# Changing an antibody against a Chloroflexota cupin

The target is a cupin domain-containing protein from Chloroflexota.

Target sequence: MLRRLDPERELVTFDGSRIVEVLGRVATDNAAMSVARIVMPAGRGQPLRRNRFHEVLIVVEGSCEVALPTGTLVLRPNDVLELPALTLYAECGGANGCVAWAICTPAFSRDLVEFLA

Starting antibody Fv, with heavy and light chains each numbered sequentially: VH: EVQLQESGPSLVKPSQTLSLTCSVTGDFIRFMPLSWIRKFPGNKLEYMGYIGRYGSTDYHPSLKSRISITRDTSKNQYYLQLNSVTTEDTATYYCASAYFFVWGAGTTVTVSS VL: DIVLTQSPATLSVTPGDSVSLSCRASQSVNDYLHWYQQKSHESPRLLIKYAKFLQSGIPSRFSGSGSGTDFTLSINSVETEDFGMYFCQQHSKLPLTFGGGTKLEIK

Here is the predicted structure of the unmutated complex.
Amino acid sequence: MLRRLDPERELVTFDGSRIVEVLGRVATDNAAMSVARIVMPAGRGQPLRRNRFHEVLIVVEGSCEVALPTGTLVLRPNDVLELPALTLYAECGGANGCVAWAICTPAFSRDLVEFLA
Amino acid sequence: EVQLQESGPSLVKPSQTLSLTCSVTGDFIRFMPLSWIRKFPGNKLEYMGYIGRYGSTDYHPSLKSRISITRDTSKNQYYLQLNSVTTEDTATYYCASAYFFVWGAGTTVTVSS
Amino acid sequence: DIVLTQSPATLSVTPGDSVSLSCRASQSVNDYLHWYQQKSHESPRLLIKYAKFLQSGIPSRFSGSGSGTDFTLSINSVETEDFGMYFCQQHSKLPLTFGGGTKLEIK
């Protein structure tokens, strides 16, 4: 089944980040997996957290900075970052912002996220 | 785990500048956008502004002409300056993570001659 | 600015009662609505995030519901430790805003 970005499903957070789920609990009533496109302005992103899902983050444009217990990573276009469940991390768009895809298994849900900051 | 602590004077005279510091401890603090909030007598909470990871700021429109939020990432400290204070600026001042999920203990500031 | 109107302003109850607190937004905030508790001499504590998701460590007697403009915080069987102020807060649009609060007090 082909899925396309739906601008009417775009969520804008207060910091200017933009999120479109193309597959998942909301978009397709699928609890097994979610896929979302995320645009993060420079220095903006989700706070320190850990999730009860496995996440794969794929950068398409710009750069993404990810803080992990082991240090800070800079993700560039075509980099793929795997974040196993319960990994503590924070991320933000790099100096020129970031366009990325996030894939979560099981599908993203707000009750699966624990914010620590 | 992230912890926040406000510090600064408890008394400021009218027309002076109120200056507060938020000290942040814990892992991953270099990435933390930070907000300042105040609670007036009578329990009204007001968002004052925030500062993002690369130093970009947003300020409440009512404060924009006299507020400044800055930081020193090498010290893991954030700073609030509020110019030209009046007795109406008497409040408890908090720093918090940008989504307000973690708050500091708060510091009470009285503006009085 | 998005105005959050909380009602009632004060709720006087006996421990064991179940209560509901209302928060209404002047325009849609989707599910970007959070609930905080503030006891005397303490900083605010997050109870419910994104309208309905219980924060880690918060007793299950607390729950939240709603989306868009109408939101409810419910406390099933109030305990003596629950007395204090309750605030809703939106992070949908700048400037971020809080409701005026509901004081939960012993009857």
């Amino acid at each position: 089944m082909l899925r396309r970005l739906d601008p009417e499903r775009e969520l804008v957070t207060f910091d200017g980040s933009r999120i479109v789920e193309v597959l998942g609990r909301v978009a397709t009533d699928n609890a097994a997996m979610s896929v979302a496109r995320i645009v993060m302005p420079a220095g903006r992103g989700q706070p320190l957290r850990r999730n009860r899902f496995h996440e794969v983050l794929i950068v398409v444009e710009g750069s993404c900075e990810v803080a992990l217990p082991t240090g800070t990573l800079v993700l560039r276009p075509n980099d793929v970052l795997e974040l196993p469940a319960l990994t503590l991390y924070a991320e933000c768009g790099g100096a020129n912002g970031c366009v990325a895809w996030a894939i979560c298994t099981p599908a993203f849900s707000r009750d699966l996220v624990e914010f620590l900051a | 785990e992230v912890q926040l602590q406000e510090s600064g004077p408890s008394l400021v005279k009218p027309s002076q500048t109120l200056s507060l510091t938020c000290s942040v401890t814990g892992d991953f603090i270099r990435f933390m956008p930070l907000s300042w909030i105040r609670k007036f007598p009578g329990n009204k909470l007001e968002y004052m502004g925030y500062i993002g990871r690369y130093g970009s700021t947003d300020y409440h429109p009512s404060l924009k002409s006299r507020i400044s939020i800055t930081r020193d990432t090498s010290k893991n400290q954030y700073y609030l300056q509020l110019n030209s204070v009046t007795t109406e600026d008497t409040a408890t001042y908090y720093c918090a993570s940008a989504y307000f999920f973690v708050w500091g203990a708060g510091t009470t500031v009285t503006v009085s001659s | 600015d998005i105005v959050l109107t909380q009602s009632p302003a004060t709720l006087s109850v006996t421990p064991g009662d179940s209560v509901s607190l209302s928060c209404r937004a002047s325009q849609s905030v989707n599910d970007y609505l959070h609930w905080y508790q503030q006891k005397s001499h303490e900083s605010p504590r997050l109870l419910i995030k994104y309208a309905k998701f219980l924060q880690s460590g918060i007793p299950s007697r607390f729950s939240g519901s709603g989306s868009g403009t109408d939101f409810t915080l419910s406390i099933n069987s109030v305990e003596t430790e629950d007395f204090g102020m309750y605030f809703c807060q939106q992070h949908s649009k700048l400037p971020l805003t809080f409701g005026g609060g509901t004081k939960l007090e012993i009857k």

All structures and binding effects described here are computed, not measured.

1. The first design makes the light change D31G in CDR-L1, where Asp31 lies against target Arg110 and forms a salt bridge with it. Versus the starting antibody, our reference, the variant is probably a much weaker binder. It has no reliable modelled pose. Glycine gives up both the charge and the packing, which suggests that this pairing helps anchor the light chain.

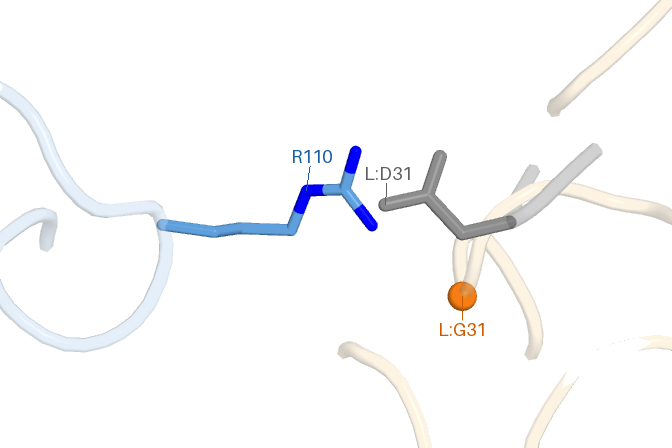
Light D31G beside target Arg110, with the old side chain in gray, the new one in orange and target residues in blue. Dashes in these pictures mark polar contacts in a single prediction; some don't hold up in repeat predictions, and the text doesn't count them.

2. This design combines heavy R53F and light Y50W. Heavy Arg53, in CDR-H2, touches target Gly43 and Cys92 and forms a salt bridge with Glu65, while light Tyr50, in CDR-L2, rests on target Arg110 and Phe115. The complex is predicted to bind far less tightly than the reference. Its pose is uncertain. The lost positive charge or the bulk of tryptophan could be responsible, and the pair does not separate them.

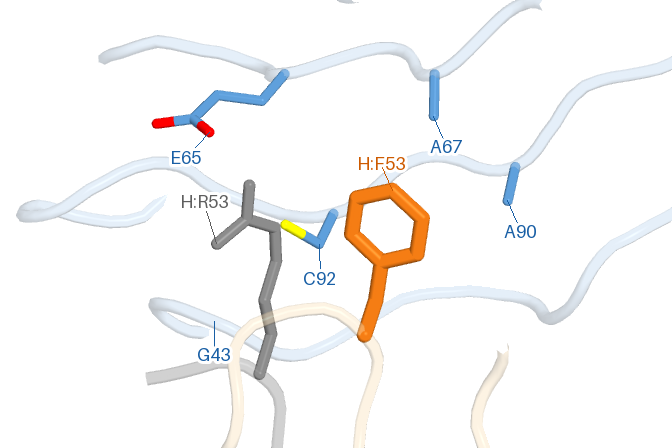
Heavy R53F with target Gly43, Glu65, Ala67, Ala90 and Cys92.

3. Light Y32F removes a hydroxyl from a CDR-L1 residue that only grazes target Leu11, Val12, Thr13 and Arg110. The variant is expected to engage the target about as strongly as the reference, which stays. Phe32 settles against Leu11, heavy Ser97 gains a hydrogen bond to the target's Ala117 backbone, and light Ser56 reaches target Glu114. These contacts bring no clear benefit, and the hydroxyl seems dispensable.

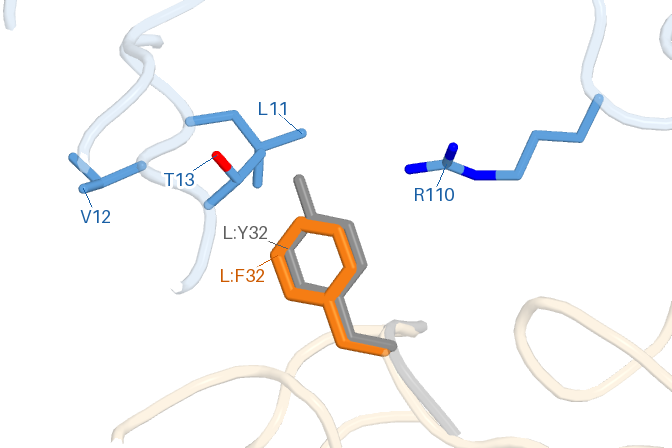
Light Y32F with target Leu11, Val12, Thr13 and Arg110.

4. Heavy Y99E comes together with light Y32R. Heavy Tyr99, in CDR-H3, sits against target Phe14 and Pro47 and hydrogen-bonds to Gln46, while light Tyr32 makes the glancing contacts just described. Versus the reference, this is probably the weaker binder. Glu99 keeps only Pro47, and Arg32 touches target Thr13 but brings a positive charge near Arg110. Lost aromatic packing and charge repulsion may both contribute.

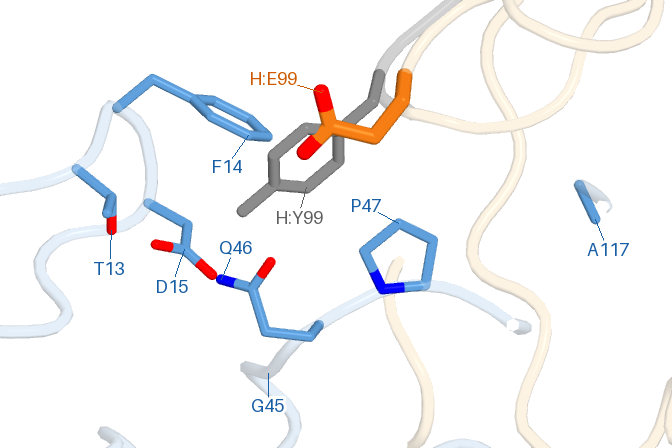
Heavy Y99E among target residues including Phe14, Gln46 and Pro47.

5. Heavy Y54T shrinks a CDR-H2 tyrosine that spans target Ala42, Gly43, Gly94 and Ala95 and hydrogen-bonds to Glu65. The modelled complex binds much less tightly than the reference. Thr54 reaches only Gly43. Heavy Tyr50 and Ser56 lose interactions with target Arg44, and heavy Arg53 loses Gly43, although heavy Met32 and Tyr99 gain contacts at the target's C-terminus. Threonine is probably too short to cover this flat patch and reach the glutamate.

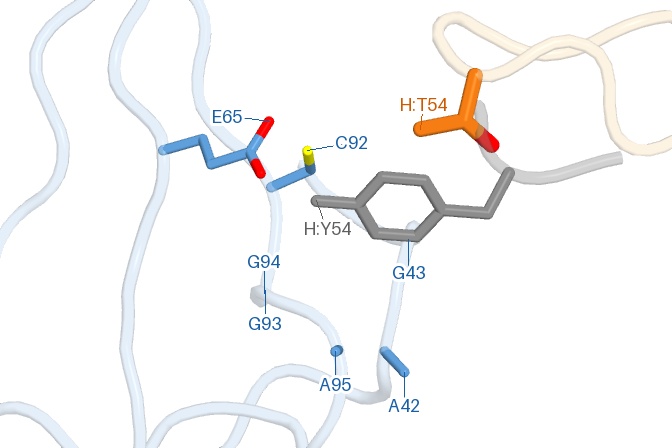
Heavy Y54T among target residues including Ala42, Gly43, Glu65, Gly94 and Ala95.

6. Next are heavy F28S and light S92T. Heavy Phe28, in CDR-H1, nestles among target Leu48, Ala67, Leu68, Pro69 and Leu88, while light Ser92, in CDR-L3, skims target Val12, Thr13 and Phe14. The variant is predicted to engage the target far less strongly than the reference. No dependable pose emerges. Taking a large ring out of a hydrophobic patch is a plausible cause, but neither change is tested alone.

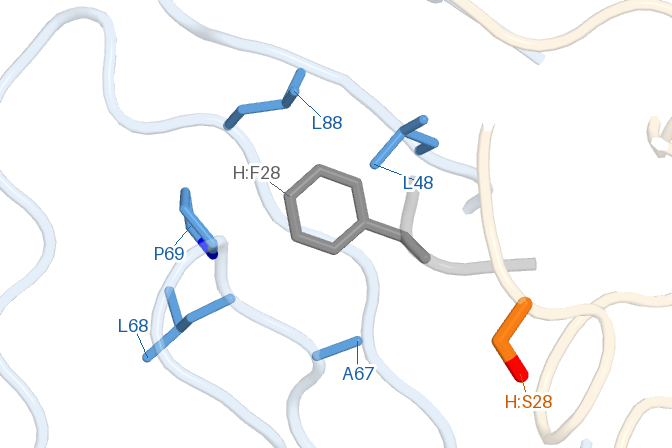
Heavy F28S, laid onto the reference pose, with target Leu48, Ala67, Leu68, Pro69 and Leu88.

7. Light H91N replaces a CDR-L3 histidine that leans on target Phe14. Versus the reference, the variant is probably an equally good binder, and the change is not kept. Asn91 maintains the contact, so a ring appears unnecessary here.

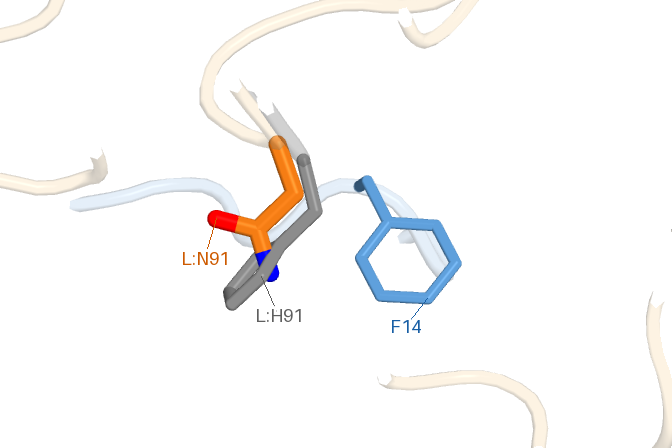
Light H91N beside target Phe14.

8. Heavy M32V shortens a CDR-H1 residue that just brushes target Ala117. The complex is predicted to bind about as tightly as the reference, so methionine stays. Val32 makes no consistent target contact, suggesting that the original touch contributes little.

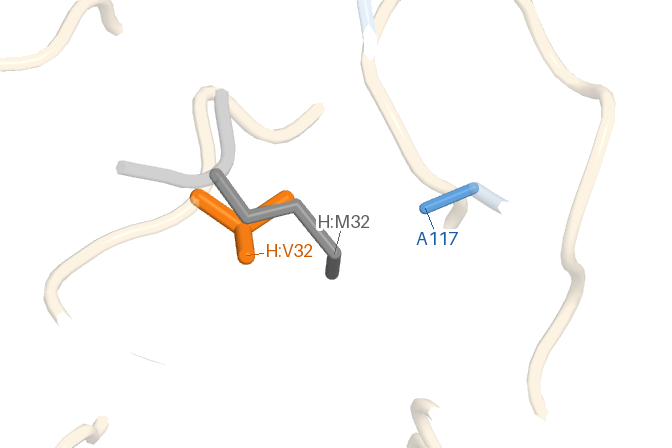
Heavy M32V with target Ala117.

9. Heavy R53E reverses the charge of the arginine that pairs with target Glu65 and touches Gly43 and Cys92. In the prediction, the variant engages the target much less strongly than the reference. Glu53 has no salt bridge and hardly meets Gly43 or Cys92. Contacts shift elsewhere too, with heavy Arg30 gaining a hydrogen bond to the target's Leu68 backbone and heavy Tyr54 losing target Ala95. An acid probably fits poorly beside Glu65.

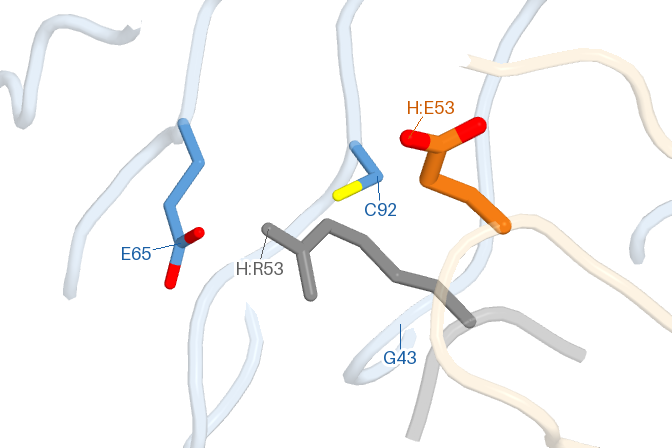
Heavy R53E with target Gly43, Glu65 and Cys92.

10. Heavy R53L puts a neutral, hydrophobic side chain in place of that same salt-bridging arginine. Versus the reference, the variant is probably a far weaker binder. Leu53 holds on to target Cys92 alone, while heavy Val2 and light Lys49 lose target Ala117 and Phe115, respectively. Leucine brings no repelling charge, so the missing salt bridge is the likeliest common thread among the changes at this position.

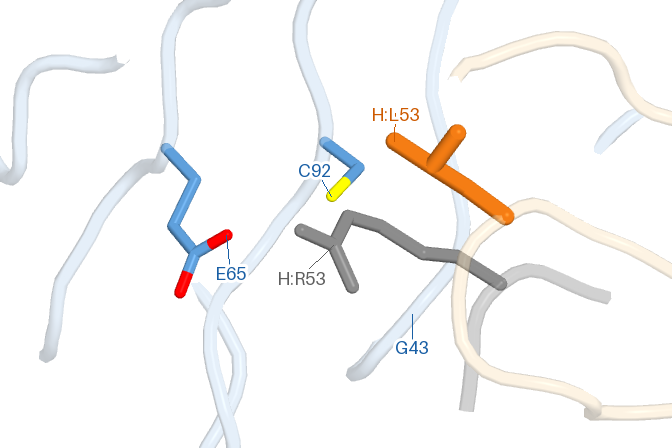
Heavy R53L with target Gly43, Glu65 and Cys92.

11. Light Y32D swaps the tyrosine that grazes target Leu11, Val12, Thr13 and Arg110 for a small acid. The complex is predicted to bind more tightly than the reference, and this design becomes the new reference. Asp32 only brushes Arg110, and heavy Val2 loses target Ala117, so direct contacts do not explain the gain. Longer-range attraction to Arg110 would fit the unchanged result with phenylalanine and the decline in the design carrying arginine here.

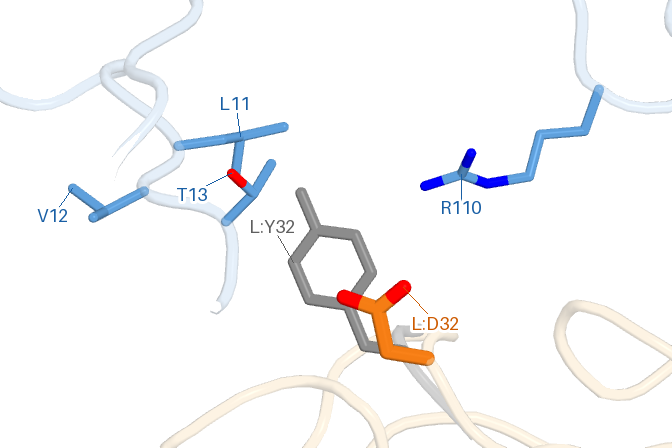
Light Y32D with target Leu11, Val12, Thr13 and Arg110.

12. Heavy G52A adds a methyl group in CDR-H2, where glycine makes faint contact with target Gly43 and Arg44. The variant is expected to engage the target more strongly than the reference and takes its place, carrying light Y32D along. Ala52 now presses against Arg44. The methyl probably fills a small gap and may also steady the loop.

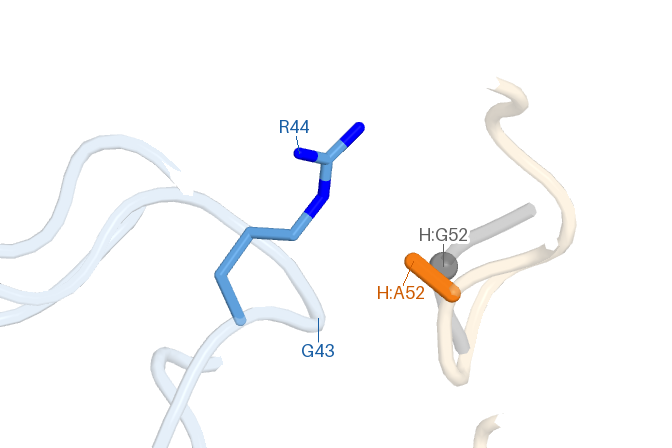
Heavy G52A with target Gly43 and Arg44.

13. Heavy Y54P replaces the tyrosine that covers target Ala42, Gly43, Gly94 and Ala95 and hydrogen-bonds to Glu65. Versus the reference, the variant is probably much the weaker binder. Pro54 touches only Gly43, and heavy Arg53 loses its packing and backbone hydrogen bond with that glycine. Like threonine, proline seems to lack the reach this site needs.

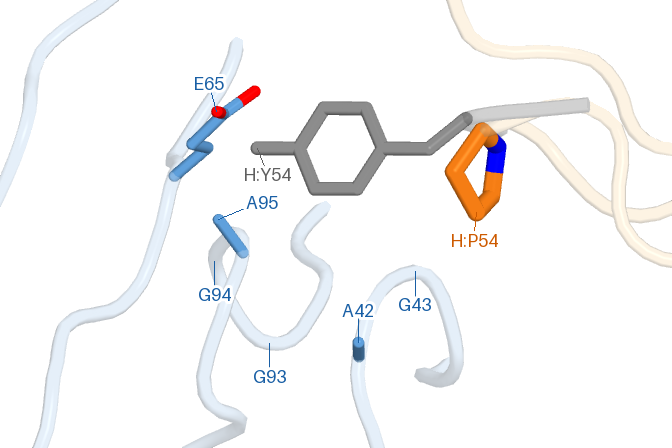
Heavy Y54P among target residues including Ala42, Gly43, Glu65, Gly94 and Ala95.

14. Light Y50P removes the ring that rests on target Arg110 and Phe115. The computed complex binds less tightly than the reference. Pro50 scarcely reaches Arg110, and light Asp31 loses its salt bridge to it. Heavy Phe31 gains target Val66 and Cys92, but heavy Arg53 and Ser97 lose packing contacts. The tyrosine may help hold Arg110 in place, a job that seems to need the right shape as well as size.

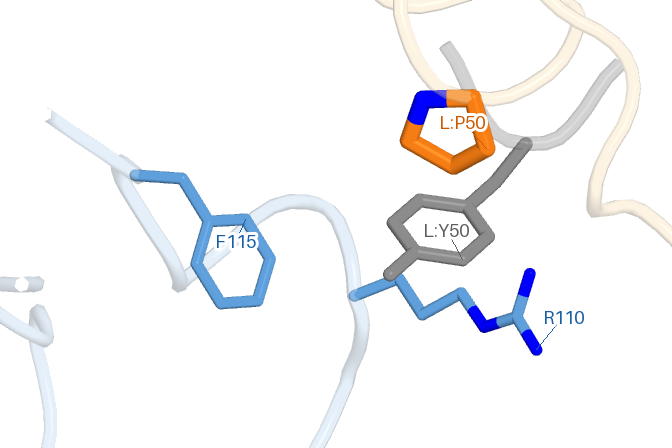
Light Y50P with target Arg110 and Phe115.

15. Heavy R30P and heavy M32I both fall in CDR-H1, where Arg30 has no lasting target contact and Met32 just brushes target Ala117. The variant is predicted to engage the target more strongly than the reference, and both changes are kept. Pro30 tucks against target Leu48 and Ala90, while Ile32 makes no consistent contact. Heavy Phe31 gains target Cys92, and heavy Ser97 loses a hydrogen bond to the Ala117 backbone. Added hydrophobic packing or a stiffer loop could explain the gain, though neither change can be credited alone.

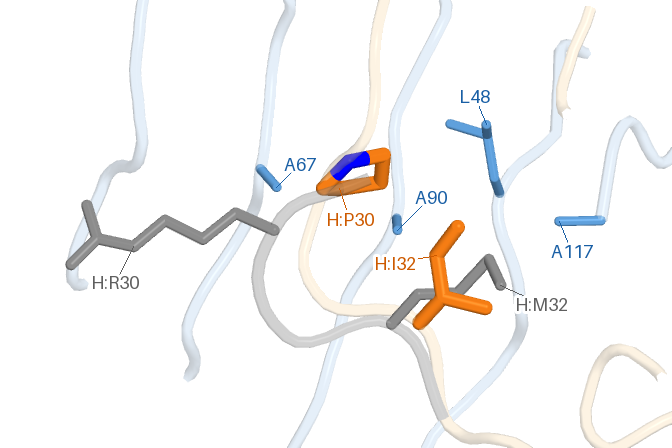
Heavy R30P and M32I with target Leu48, Ala67, Ala90 and Ala117.

The best design overall carries light Y32D and heavy R30P, M32I and G52A. It has a confidently modelled interface and is predicted to bind far better than the starting antibody.

Final sequence: VH: EVQLQESGPSLVKPSQTLSLTCSVTGDFIPFIPLSWIRKFPGNKLEYMGYIARYGSTDYHPSLKSRISITRDTSKNQYYLQLNSVTTEDTATYYCASAYFFVWGAGTTVTVSS VL: DIVLTQSPATLSVTPGDSVSLSCRASQSVNDDLHWYQQKSHESPRLLIKYAKFLQSGIPSRFSGSGSGTDFTLSINSVETEDFGMYFCQQHSKLPLTFGGGTKLEIK

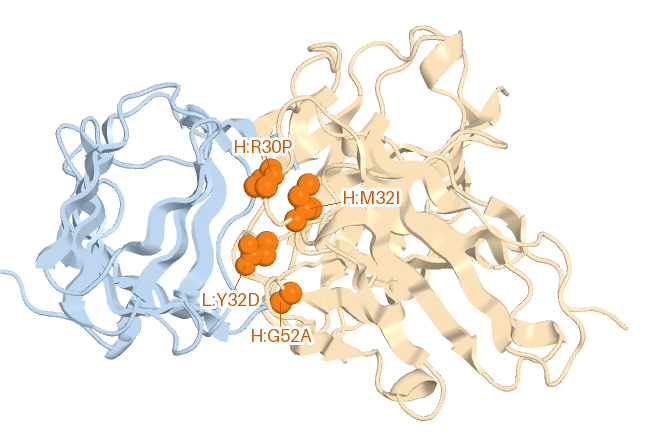
The final complex, with the target in pale blue, the antibody in pale orange and the changed side chains as orange spheres.

So what does this target want? On the heavy chain, the predictions favor Arg53 for its salt bridge to target Glu65, Tyr54 for its reach across the neighboring glycines and alanines, and a small Ala52 against target Arg44. They also favor hydrophobic Phe28 and Pro30 around target Leu48, and Tyr99 at target Phe14, Gln46 and Pro47, though those positions were only changed in pairs.

On the light chain, they favor surrounding target Arg110 with acidic Asp31 and Asp32 and the ring of Tyr50. There is some latitude at light 91, which accepts asparagine, and heavy 32, which accepts valine. The predictions argue against removing either salt bridge, replacing heavy Tyr54 or light Tyr50 with short side chains, and placing an acid beside target Glu65 or, more tentatively, a base beside target Arg110.